# Minibinder mutations against a ribosomal subunit interface protein

The target was a ribosomal subunit interface protein from candidate phyla bacteria, or possibly one domain of it. The binding site centred on an exposed face of its β-sheet.

Target sequence: MKINITANNIEVTEPLKAHIEERIHSLDKFLSKHDPDNVQTWVVVARTTNHHKHGDVYQAEINLRVGGDAFMAKAEGSDMRAVIDEVKDKVKAELIQHKDKNLRHSE

Starting minibinder: SLSKKALEEMRDRRIAYKSLGLFQPFHDAIQAGSPAAAEHKRKLLREIRFLSPETRSQFEFLIAAAQ

Structure prediction before any mutation:
């Protein structure tokens, strides 16, 4: 799996990069039927201070391209790591739902 | 059985797959400083207009972050 990380107005430190990569790789078991060379992921992390609010708003997006499908999710909140966890869980739920649909013959 | 909402989400996912495919040459051209980036961006922007507003907004965020 190729993971591309893009940041806007936030520094991607080594601990943050490791957190992102660990969360993305937690999805690998739902992708095991695919050639790793045909799985691409774009991760965006961002910080903004201007929504007529005090303090920072962190945003993340995961865009996963695999097997003729795209799985995309985003979230925002006051804690960058929590936002990344939330987005990853949204993508996981989409992957599980897609897998269940393809395996739903109860025969 | 599939609801109307589920069918629309499946269509949106297929268009998003094509759009991410168009995003890759745009991203590569930006990274290389290539003048081809403008044409790749135009093709990408044309395709994402077929996405639902929510999914299109996600692509716009991705595109902005790449530049």

The 67-residue binder met the target through helices 1 and 3. Each trial mutated the best design so far, called the template. All structures and outcomes here were computed predictions, and none came from an assay.

## 1. R13→H

Our model suggested that R13→H hindered recognition of the target. On binder helix 1, arginine had lain against target D69 and F71, whereas histidine only grazed target A70. The shorter side chain probably lacked the reach for this edge of the sheet, and the template was retained.

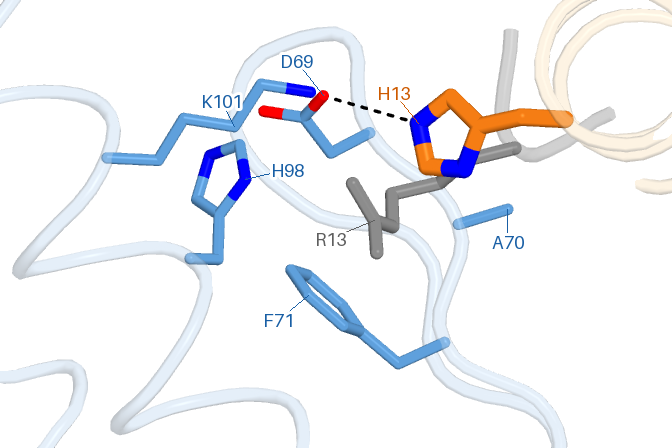
R13→H near target D69, A70 and F71, with the old side chain gray, the new one orange and target residues blue. The close-ups each come from a single predicted structure, whose polar contacts are dashed; the text goes by what most predictions agree on, which may be fewer bonds.

## 2. Q58→M

Engineered into the template, Q58→M tightened predicted binding. Methionine on helix 3 kept glutamine's contacts with target E61, M72 and K74 and added A73. A flexible, nonpolar side chain plausibly suited target M72 and the aliphatic stems of its charged neighbours. This variant became the template.

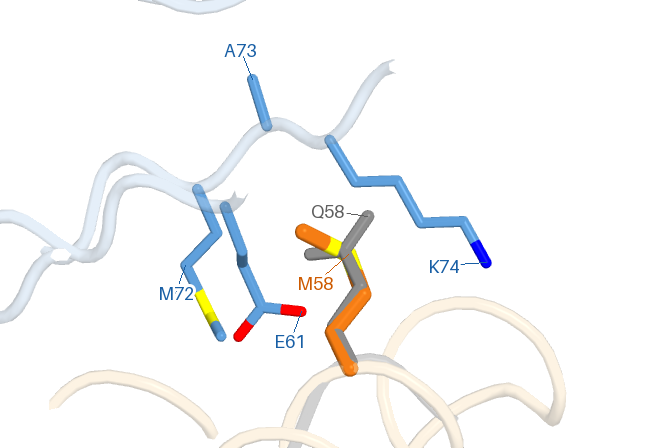
Q58→M with target E61, M72, A73 and K74.

## 3. F61→V

Predicted binding by the F61→V variant trailed that of the template. The phenylalanine on helix 3 had covered target V44, A46 and E61, but valine merely brushed V44 and E61. Hydrophobic character without sufficient size appeared inadequate, even though binder R13 gained a salt bridge to target E94.

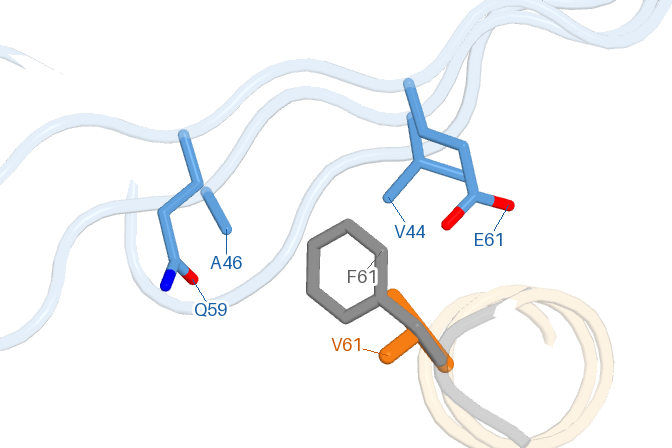
F61→V with target V44, A46, Q59 and E61.

## 4. L20→M and F61→Q

Our model suggested that L20→M with F61→Q severely hindered recognition. Methionine on helix 1 retained leucine's contacts with target W42, N63 and R65 and extended to L64 and A70. Glutamine lost target V44 and A46 and scarcely reached E61. Given trial 3, removing the ring was a likely cause, although neither mutation was tested alone.

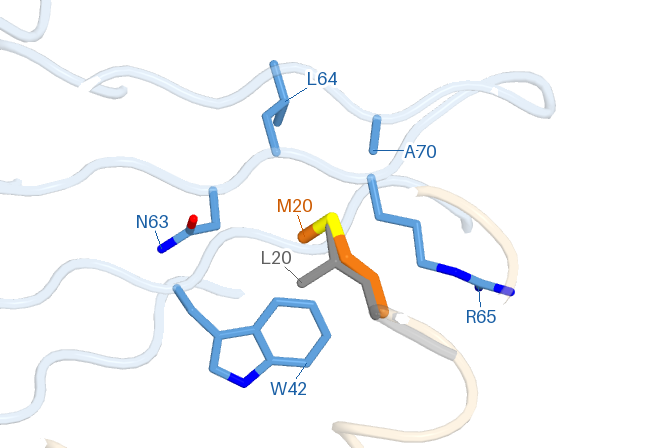
L20→M with target W42, N63, L64, R65 and A70.

## 5. G21→L

Introduced into the template, G21→L loosened predicted binding. Leucine on helix 1 pressed against target R65, which glycine had hardly touched, but the backbone hydrogen bond between binder Y17 and that arginine disappeared. The added bulk may have disturbed a useful polar contact.

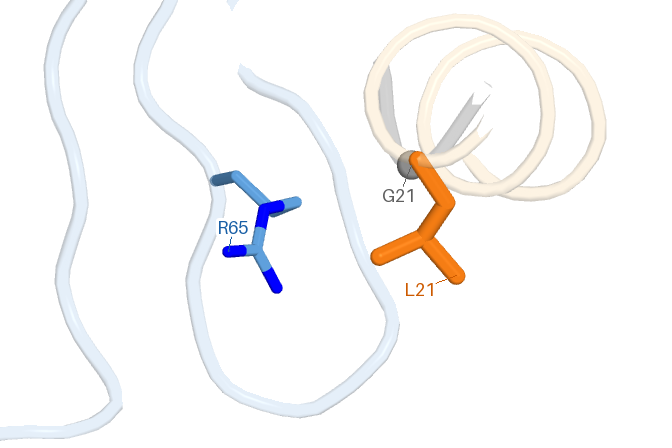
G21→L beside target R65.

## 6. Y17→L and Q24→S

Predicted binding by the variant carrying Y17→L and Q24→S resembled that of the template, which stayed in place. Leucine gave up tyrosine's hydrogen bond and packing with target R65, kept G68 and D69, and reached A70. Serine, also on helix 1, preserved glutamine's hydrogen bond to target Q40 and contact with W42. Both positions seemed to allow some latitude, although opposing effects could have cancelled.

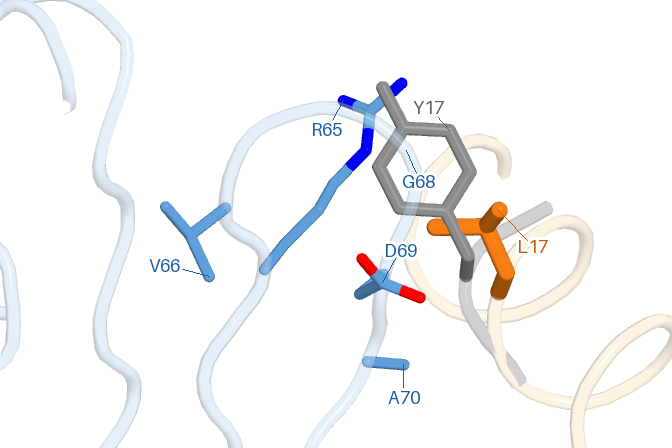
Y17→L with target R65, V66, G68, D69 and A70.

## 7. F59→Y

Our model suggested that F59→Y greatly impaired recognition. Phenylalanine on helix 3 had rested against target M72, while tyrosine made only glancing contact with N63, A70 and M72. The added hydroxyl may have been hard to accommodate in a snug, nonpolar setting, shifting the ring away from the methionine.

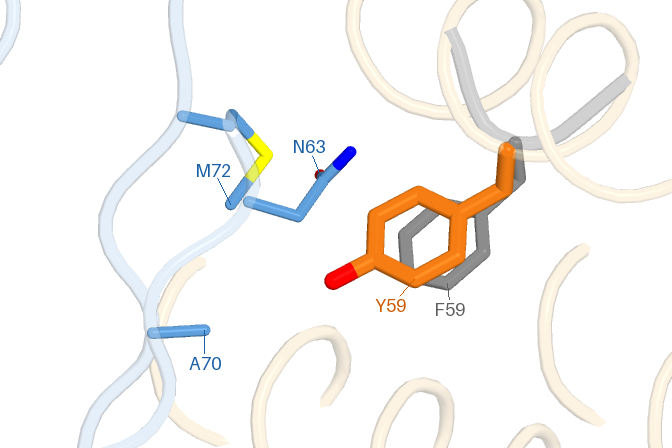
F59→Y with target N63, A70 and M72.

## 8. L20→R and F59→W

Built into the template together, L20→R and F59→W sharply loosened predicted binding. The complex could not be placed reliably, so the new contacts were unknown. Arginine might have been repelled by target R65, and tryptophan might have been too large beside target M72, but their effects could not be separated.

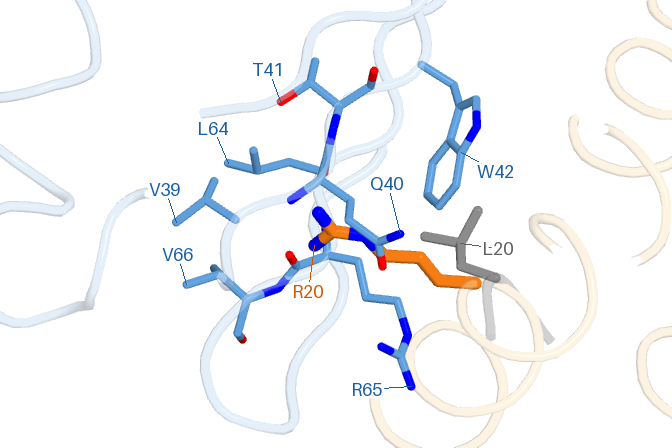
L20→R laid onto the template's pose, with target Q40, W42, L64 and R65.

## 9. K18→R and Q24→E

Predicted binding by the variant with K18→R and Q24→E was about level with the template, and neither mutation was adopted. Binder position 18 had no steady target contact as either residue. Glutamate kept the contacts with target Q40 and W42 and added a salt bridge to K2. An exposed ion pair competes with water, which may explain the lack of a clear gain.

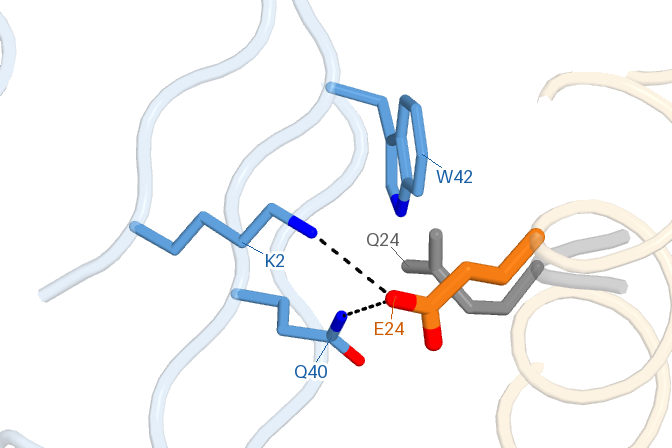
Q24→E with target K2, Q40 and W42.

## 10. F61→A

Our model suggested that F61→A weakened recognition. Alanine lost the ring's contacts with target V44 and A46 and only skimmed E61. Like the valine and glutamine variants, this one implied that a large hydrophobic group was needed to cover these small target side chains.

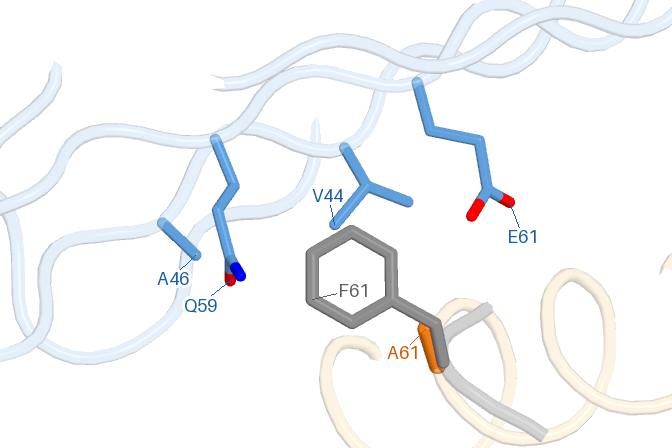
F61→A with target V44, A46, Q59 and E61.

## 11. L20→R and L62→F

Engineered into the template, L20→R with L62→F greatly loosened predicted binding. Binder L20 had contacted target W42, N63 and R65, and L62 on helix 3 had contacted V44, but the variant yielded no dependable binding arrangement. Its resemblance to trial 8 cast suspicion on arginine, although crowding by phenylalanine could also have contributed.

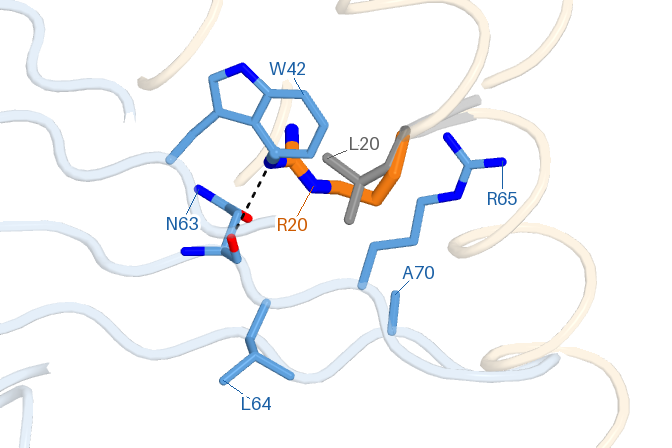
L20→R with target W42, N63, L64, R65 and A70.

## 12. M58→R

Predicted binding by the M58→R variant fell far behind that of the template. Arginine still touched target E61 and M72 and hydrogen-bonded to the M72 backbone, but lost A73 and K74. A positive charge near target K74 was probably unfavorable, and no salt bridge formed with the nearby glutamate to compensate.

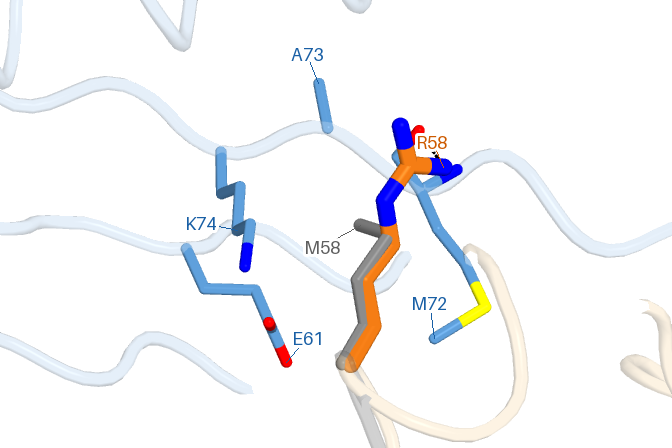
M58→R with target E61, M72, A73 and K74.

## 13. F23→K

Our model suggested that F23→K severely hindered recognition. Phenylalanine on helix 1 had leaned against target W42, and with lysine the binder's placement became uncertain. Trading an aromatic ring for a flexible, charged chain may have cost both the tryptophan contact and packing within the binder.

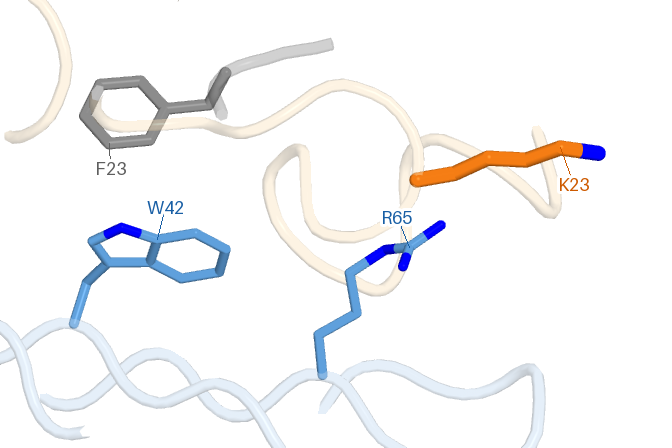
F23→K laid onto the template's pose, with target W42 and R65.

## 14. A66→V

Added to the template, A66→V preserved predicted binding and was not carried forward. Valine at the end of helix 3 made fuller contact with target T6 than alanine had. This peripheral packing apparently contributed little.

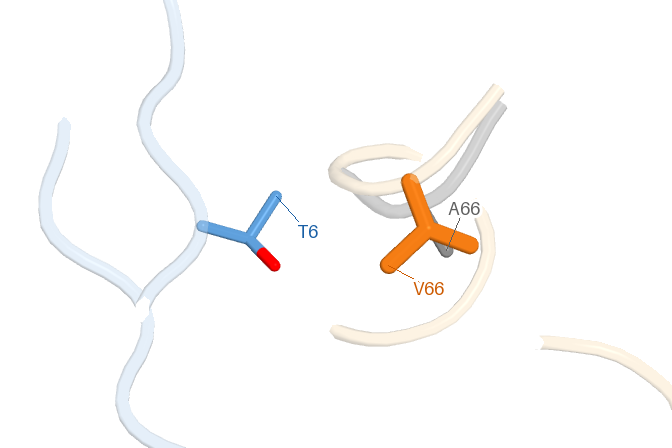
A66→V beside target T6.

## 15. Q24→E and H27→Q

Predicted binding by the variant with Q24→E and H27→Q surpassed that of the template. Glutamate again added a salt bridge to target K2 while keeping Q40 and W42. On helix 1, histidine had only brushed target N4, whereas glutamine, whose amide can both donate and accept hydrogen bonds, bonded to N4 and W42. Since Q24→E had brought no gain alongside K18→R, glutamine or the pairing probably mattered, though H27→Q was never tested alone. Both mutations entered the template.

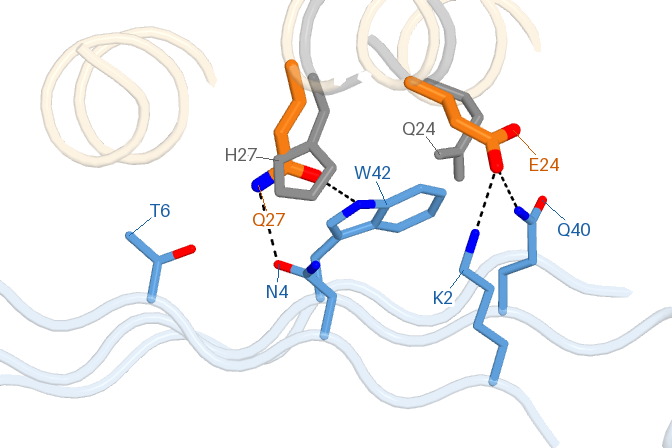
Q24→E and H27→Q with target K2, N4, T6, Q40 and W42.

## 16. E24→L

Our model suggested that E24→L strongly impaired recognition. Leucine stayed against target W42 but could form neither the salt bridge to K2 nor the hydrogen bond to Q40. Glutamine, serine and glutamate had all bonded to target Q40, so polarity appeared more important here than charge itself.

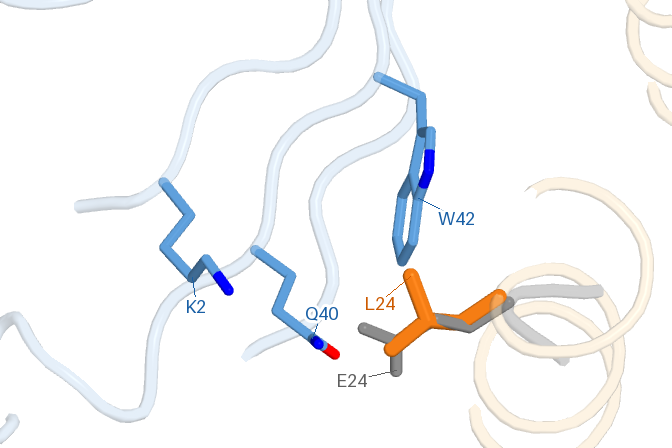
E24→L with target K2, Q40 and W42.

## 17. Q27→H and E47→L

Engineered into the template, Q27→H with E47→L markedly loosened predicted binding, leaving no trustworthy model of the complex. The reversion removed the glutamine that bonded to target N4 and W42, while E47 on binder helix 2 had no steady target contact. Earlier designs had docked with histidine, so leucine may have disturbed the binder itself, but the contacts did not explain so large a loss.

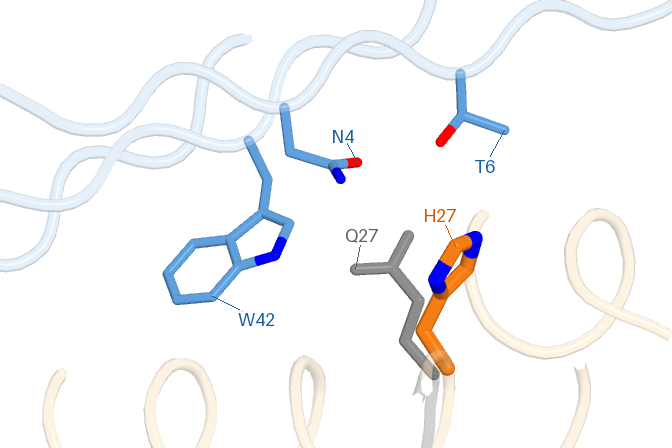
Q27→H laid onto the template's pose, with target N4, T6 and W42.

## 18. A6→E

Predicted binding by the A6→E variant exceeded that of the template. Alanine near the start of helix 1 had hardly reached target K101, whereas glutamate lay along it and formed a salt bridge with R104. Binder L2 also gained contact with target K101, and binder R13 paired with target E94. The acidic side chain likely complemented this basic stretch of the target's C-terminal helix, and the variant became the template.

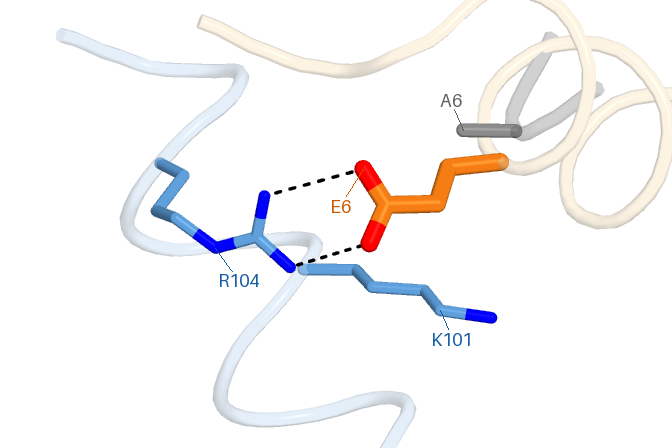
A6→E with target K101 and R104.

## 19. A16→Y

Our model suggested that A16→Y severely hindered recognition. Alanine on helix 1 had sat in light contact with target A70 and M72, and the tyrosine variant could not be docked with confidence. There was probably too little room for a ring, and the template was retained.

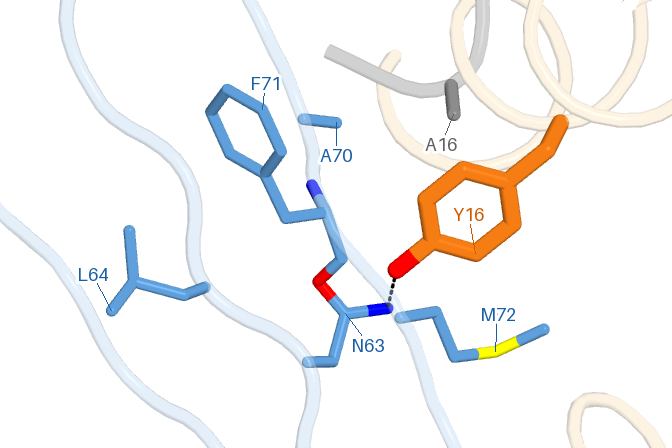
A16→Y with target N63, L64, A70, F71 and M72.

## The best design

The best design came from trial 18 and carried A6→E, Q24→E, H27→Q and Q58→M. It was predicted to bind far better than the starting design, with a confidently modelled interface.

Final sequence: SLSKKELEEMRDRRIAYKSLGLFEPFQDAIQAGSPAAAEHKRKLLREIRFLSPETRSMFEFLIAAAQ

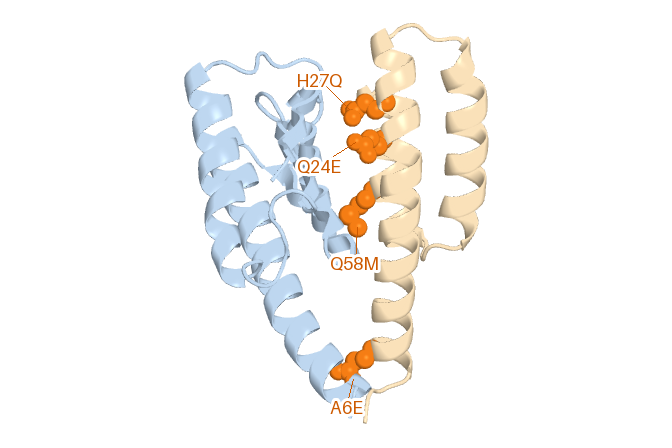
The final complex, with the target pale blue, the binder pale orange and side chains that differ from the start as orange spheres.

## What the predictions favored

Across the sheet, the predictions favored hydrophobic side chains of the right size: binder F23 and L20 against target W42, binder F61 over target V44 and A46, and binder M58 and F59 around target M72.

Around this patch, they favored matched polar groups. Binder position 24 did best with a hydrogen-bonding partner for target Q40, ultimately glutamate paired with Q27, which engaged target N4 and W42. Binder R13 supplied reach to target D69 and F71, and binder E6 complemented target K101 and R104.

The predictions argued against shrinking binder residue 13 or 61, adding bulk at 16 or 21, adding a hydroxyl at 59, or making 24 nonpolar. Positive charge was disfavored at binder positions 23 and 58 and probably at 20, where arginine was tried only alongside other mutations.